Interviewer: The target is a stress-response A/B barrel domain-containing protein from Microbacteriaceae.

Its sequence: MIKHIVIWRLAAEDASARAASTTAIKEALEPLATVIPGIRSLTVHGNAAFPDANWDVVLLSEFDSVEALEGYQVHPEHVRAAAIVREHVTQRASVDVEA

The starting minibinder: MSEEELKAELRRLLQKAKESGKKEDKAEVVRFMSERAEDLKGVADEMAEDMGFFYLTLNLKDPEEKALAKEFARLMRIILPDQ

Folding the sequences together gives this model.
């Protein structure tokens, strides 16, 4: 099992636009759990504290295997979702952890 | 090879593999990606969805196509690194 963790910094500066961006990312990515095989869980959350220090949005996901994660990342539905996410973010970082 | 030529050749190879379903045509897609990975960076973004559909055509129960799928995914991380 692989935990796939991604964090982003949002492009928007004002609170209303930042909340809308977080919702857009959540709506683009969370439905993928029902259409792409090998996803055990996938949720998106906004940062709740220390906005000057912390990144803005997190994806928390778990996959059956590295192979399932590879398939997810190249899946056409994910490619479409990632393009939406890129419209809202300026930076991305990730880590993949064996569990 | 120019950006337009790279895109045209990749599109041609993807279509050829899709139409034939033959392992050798699928291998040709992956070989082209391997040979041109650095050149395809920033150029292949518009074809990323079609490349994703190519991945879905690979039969992971067949050892040769499974190897192609693993190499394809590796090359996609090079060509389209923030997916």
């Amino acid at each position: 099992m692989i935990k796939h963790i991604v964090i982003w910094r949002l492009a928007a500066e004002d609170a209303s636009a930042r909340a809308a961006s977080t919702t857009a990312i959540k709506e683009a990515l969370e439905p993928l759990a029902t259409v792409i095989p090998g996803i055990r869980s996938l949720t998106v959350h906004g940062n709740a504290a220390f906005p000057d220090a912390n990144w803005d949005v997190v994806l928390l996901s778990e996959f059956d295997s590295v192979e399932a994660l590879e398939g997810y990342q190249v899946h056409p539905e994910h490619v479409r979702a990632a393009a939406i996410v890129r419209e809202h973010v300026t930076q991305r970082a990730s880590v993949d952890v064996e569990a | 090879m120019s950006e337009e030529e790279l895109k045209a050749e990749l599109r041609r190879l993807l279509q050829k593999a899709k139409e034939s379903g033959k392992k050798e045509d699928k291998a040709e897609v992956v070989r082209f990606m391997s040979e041109r990975a650095e050149d395809l960076k920033g150029v292949a973004d518009e074809m990323a969805e079609d490349m994703g559909f190519f991945y879905l055509t690979l039969n992971l129960k067949d050892p040769e196509e499974k190897a192609l799928a693993k190499e394809f995914a590796r090359l996609m991380r090079i060509i389209l690194p923030d997916q």

Designer: Every structure and binding outcome here is a prediction from a modelled interface, not a measurement.

Interviewer: The first candidate edits the binder with A48->K + F53->L. What happens?

Designer: Predicted affinity is far lower than for the starting design. There, on the binder's second helix, A48 grazes target V79 and F53 rests against target P76. The edited binder cannot be placed reliably on the target. A long, charged lysine may fit poorly beside the valine, but neither edit can be blamed alone.

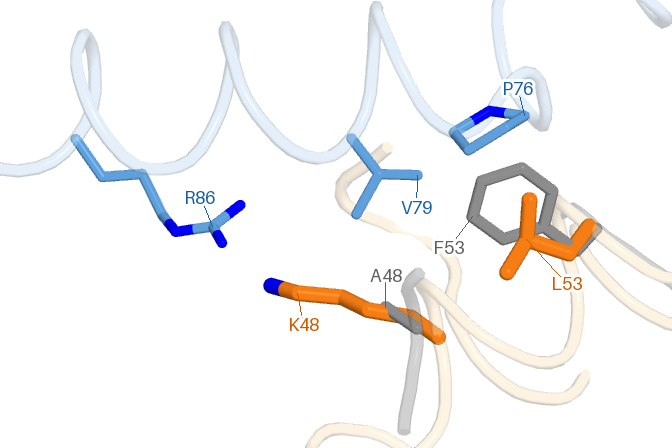
Binder edits A48->K + F53->L near target P76, V79 and R86, with old side chains gray, new ones orange and target residues blue. Here and below, any dashes link polar atoms that lie close in one sampled model; the description keeps to bonds found in a majority of the models.

Interviewer: What about L80->M, in the loop near the binder's end?

Designer: It is predicted to be tolerated, with essentially no change. Neither leucine nor methionine keeps a lasting contact with the target here, which may be why exchanging these hydrophobic side chains matters so little. The starting design remains the current lead.

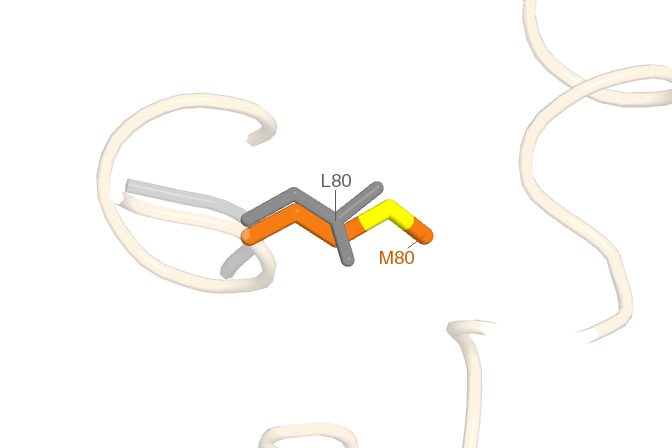
Binder edit L80->M, with no target residue close enough to be drawn.

Interviewer: How does E49->A + K70->E fare?

Designer: The pair is predicted to be very damaging. In the current lead, E49 on the second helix lies against target P76 and forms a salt bridge with target R80, while K70 on the third helix brushes target E67 and E70. No dependable bound arrangement emerges after the edits. Alanine cannot make the bridge, and the new glutamate could be repelled by the target's two, so either edit might contribute.

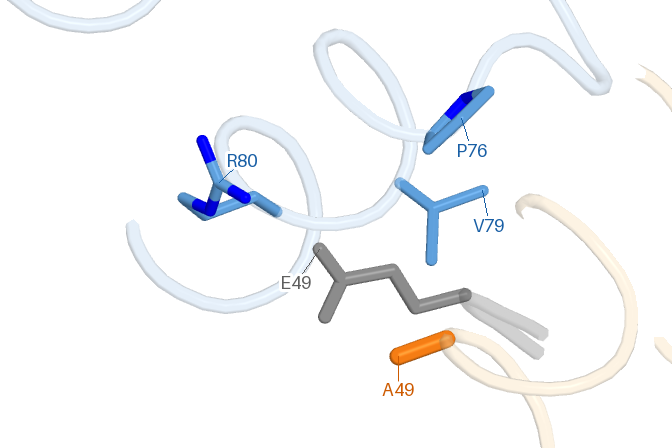
Binder edit E49->A beside target P76, V79 and R80.

Interviewer: And Q83->E, at the tip of the binder's tail?

Designer: That gives lower predicted affinity. Binder Q83 makes a backbone hydrogen bond to target R92. Glutamate instead forms a salt bridge with R92, nestles against target V6, W8, H78 and R92, and makes a backbone hydrogen bond to H78. Elsewhere, binder D45 gains a salt bridge to target R86, and binder A73 loses its packing against target E70. These contacts look richer overall and do not readily explain the decline.

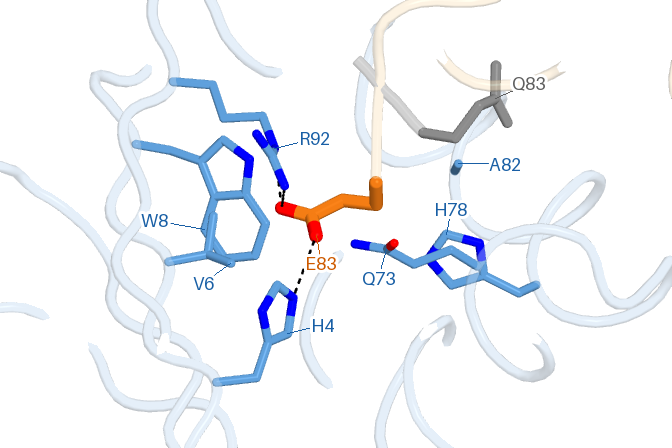
Binder edit Q83->E among target residues including V6, W8, H78 and R92.

Interviewer: What comes of F53->L + A73->D?

Designer: Predicted affinity is much lower, so the starting design stays. Its F53 meets target P76, and its A73, on the third helix, meets target E70. The candidate has no trustworthy placement. An aspartate beside that glutamate plausibly brings charge repulsion, but F53->L is again untested on its own.

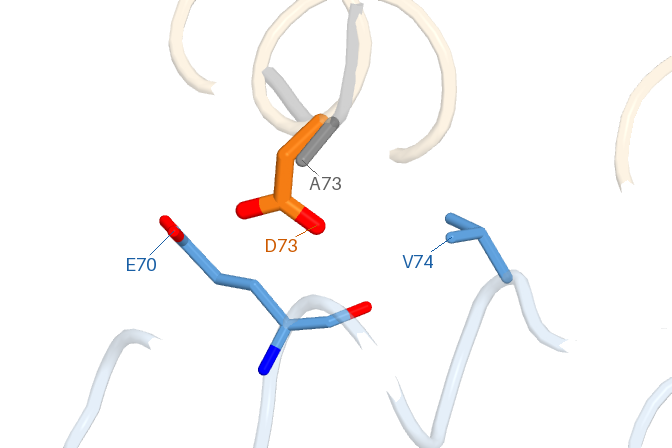
Binder edit A73->D near target E70 and V74, with the variant laid onto the earlier design's pose.

Interviewer: What does A48->G do?

Designer: It is predicted to be advantageous, and this candidate becomes the current lead. Glycine only skims target V79, just as alanine does, so the contacts don't explain the gain. Glycine usually costs a helix some stability. Perhaps space is tight enough here that losing a methyl group outweighs that cost.

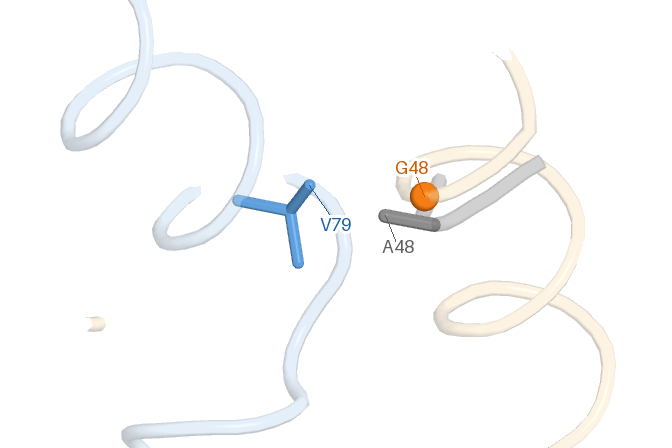
Binder edit A48->G next to target V79.

Interviewer: With G48 in place, what about D45->W + F53->E?

Designer: Predicted affinity is higher, and both edits join the current lead. On the binder's second helix, D45 has no persistent partner, whereas W45 lies across target A82, A83 and R86. Binder E53 keeps the contact that phenylalanine makes with target P76, and binder Q83 now leans on target H78. A broad indole ring should suit two alanines and the hydrocarbon stem of an arginine, though the credit belongs to the pair of edits.

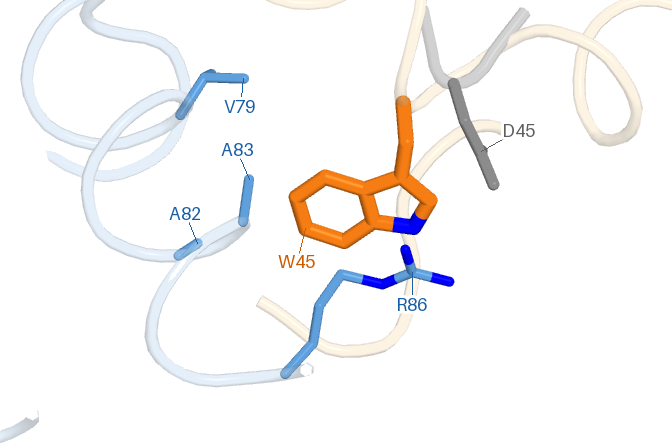
Binder edit D45->W with target V79, A82, A83 and R86.

Interviewer: How does K70->N compare with that?

Designer: Its predicted affinity is lower. In the current lead, binder K70 forms salt bridges with target E67 and E70. The shorter, neutral asparagine holds on to neither. Binder K66 picks up a bridge to target E67, but that apparently does not replace a positive charge reaching both glutamates.

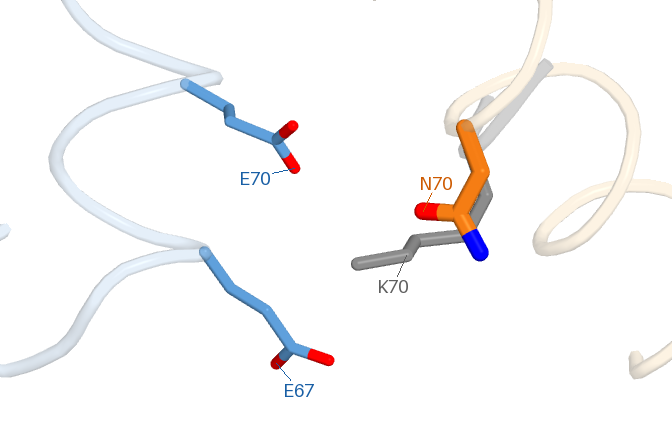
Binder edit K70->N near target E67 and E70.

Interviewer: On the binder's second helix, what is the effect of G52->Y?

Designer: The edit is predicted to be severely damaging. Binder G52 sits in faint contact with target V74 and P76, and with tyrosine there is no convincing model of the complex. The helix probably passes too close to the target at this point to admit an aromatic ring.

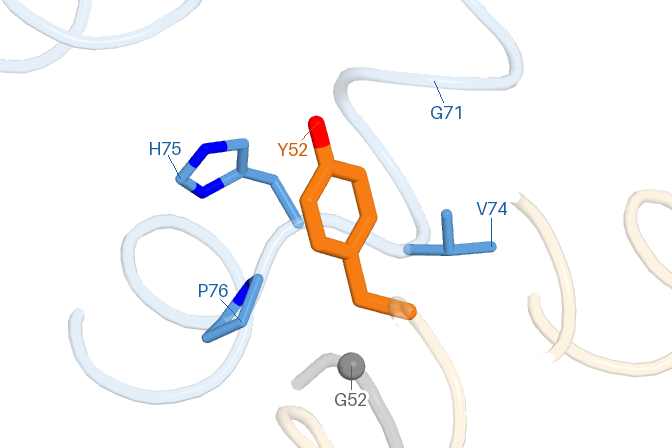
Binder edit G52->Y with target G71, V74, H75 and P76.

Interviewer: And F72->Y, on the third helix?

Designer: Predicted affinity is far lower. Both rings press against target V74, so the contacts alone give no explanation. Tyrosine adds only a hydroxyl, and one possibility is that this polar group lands in a hydrophobic spot without a hydrogen-bonding partner.

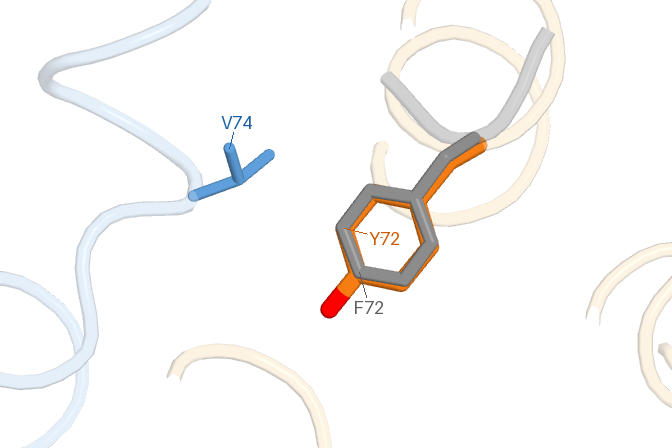
Binder edit F72->Y beside target V74.

Interviewer: What happens with K70->L?

Designer: Leucine there is predicted to be strongly damaging. The salt bridges to target E67 and E70 give way to a glancing contact with the latter, and binder W45 also loses its hold on target A82 and A83. As with asparagine, the missing positive charge is a likely cause, and here the disturbance seems to spread across the interface.

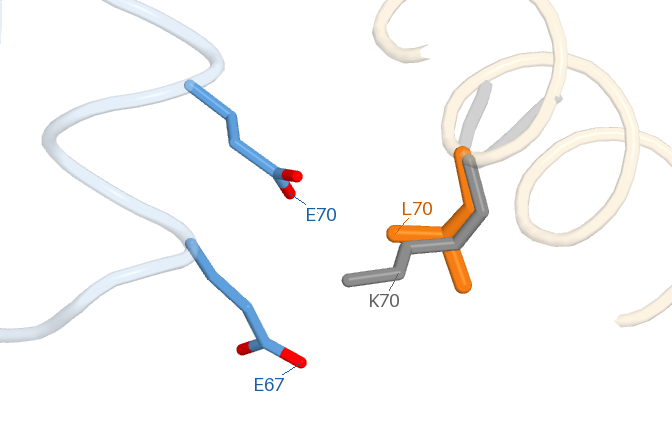
Binder edit K70->L near target E67 and E70.

Interviewer: How about E49->D?

Designer: This candidate has much lower predicted affinity. Aspartate retains both the packing and the salt bridge that glutamate makes with target R80, and binder E53 gains its own bridge to that arginine. Nothing in those contacts accounts for so large a drop. Aspartate is one methylene shorter, so it may reach its partner only with poorer geometry.

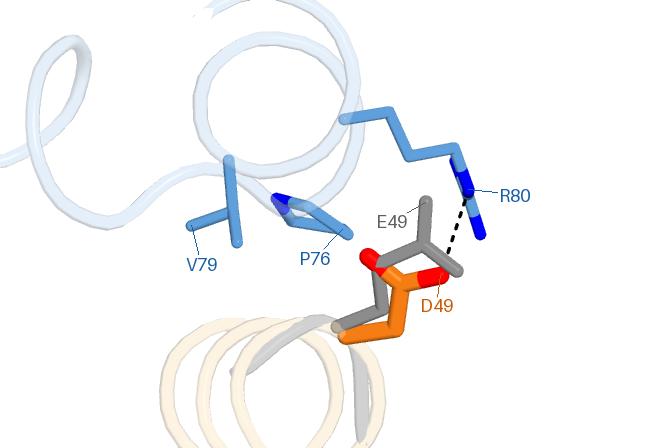
Binder edit E49->D with target P76, V79 and R80.

Interviewer: Where does A73->V come out?

Designer: Predicted affinity is higher, so V73 is carried forward alongside W45, G48 and E53. Alanine only just reaches target E70 and V74, while valine fits against both. Its extra methyl groups probably fill a small gap, without the negative charge that aspartate brings to the same position.

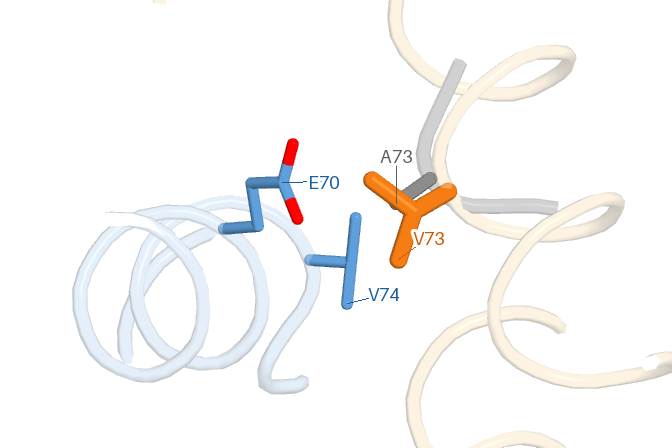
Binder edit A73->V beside target E70 and V74.

Interviewer: What is the outcome for L56->P + D82->E?

Designer: Together they are predicted to be highly damaging. Binder L56, on the second helix, covers target H75 and P76, and proline gives up those contacts. In the binder's tail, D82 merely brushes target R92, whereas E82 lies along it, forms a salt bridge with it and hydrogen-bonds to target Q73. Lost packing and proline's tendency to distort helices plausibly outweigh those gains, although no candidate separates the two edits.

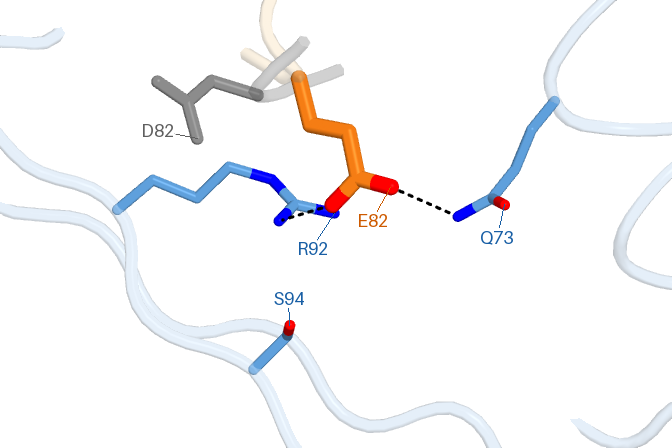
Binder edit D82->E near target Q73, R92 and S94.

Interviewer: What does G48->W give?

Designer: Predicted affinity is far lower. Glycine's light touch on target V79 is replaced by a binder with no reliable docking position. Crowding is the likely reason, which would also fit glycine's advantage over alanine and the poor showing of the candidate with lysine here.

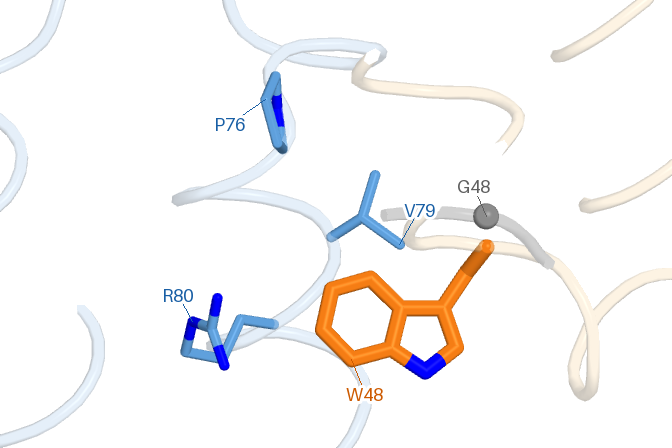
Binder edit G48->W with target P76, V79 and R80.

Interviewer: And R77->E, on the binder's third helix?

Designer: That edit is predicted to be damaging, and the current lead stands. Binder R77 hydrogen-bonds to target Q73, while glutamate finds no stable partner. It is shorter and cannot donate a hydrogen bond as arginine does, and its negative charge may also be unwelcome near target E70.

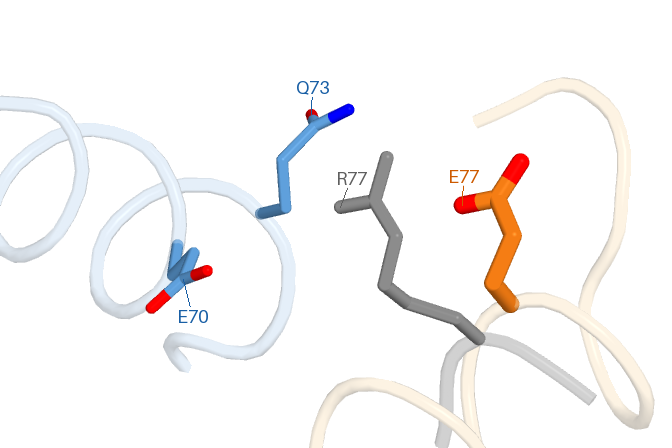
Binder edit R77->E near target E70 and Q73.

Interviewer: Which design is best overall?

Designer: The one carrying D45->W + A48->G + F53->E + A73->V. Its predicted affinity is far higher than the starting design's, and its interface is modelled with confidence.

Its sequence: MSEEELKAELRRLLQKAKESGKKEDKAEVVRFMSERAEDLKGVAWEMGEDMGEFYLTLNLKDPEEKALAKEFVRLMRIILPDQ

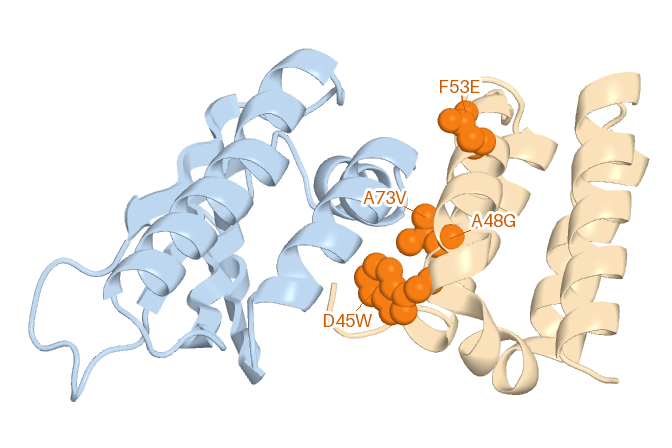
The whole final complex, with the target pale blue, the binder pale orange and side chains that differ from the start as orange spheres.

Interviewer: So what does this target want from a binder?

Designer: The predictions favor hydrophobic side chains around target V74 and P76. Binder Y55, F72, V73 and M76 gather on target V74, with phenylalanine preferred to tyrosine at 72 and valine to alanine at 73. Binder L56 covers target H75 and P76, and binder E53 also meets P76. Tryptophan at binder position 45, favored together with E53, extends the interface over target A82, A83 and R86. In the final model's tail, binder L80 reaches target V79, and binder Q83 engages target Q73, H78 and R92.

Around that core, they favor long, charged binder side chains: glutamate at 49 for target R80, arginine at 77 for target Q73, and lysine at 70 near target E67 and E70, although its salt bridges are not among the final model's steady contacts.

They disfavor bulk at binder positions 48 and 52, where glycine does best, as well as shortening E49, removing the positive charge at 70 or reversing it at 77. Proline at 56 and aspartate at 73 are suspect, though seen only in paired edits. Extra contacts alone are a poor guide: glutamate at binder position 83 touches more of the target, yet its predicted affinity is lower.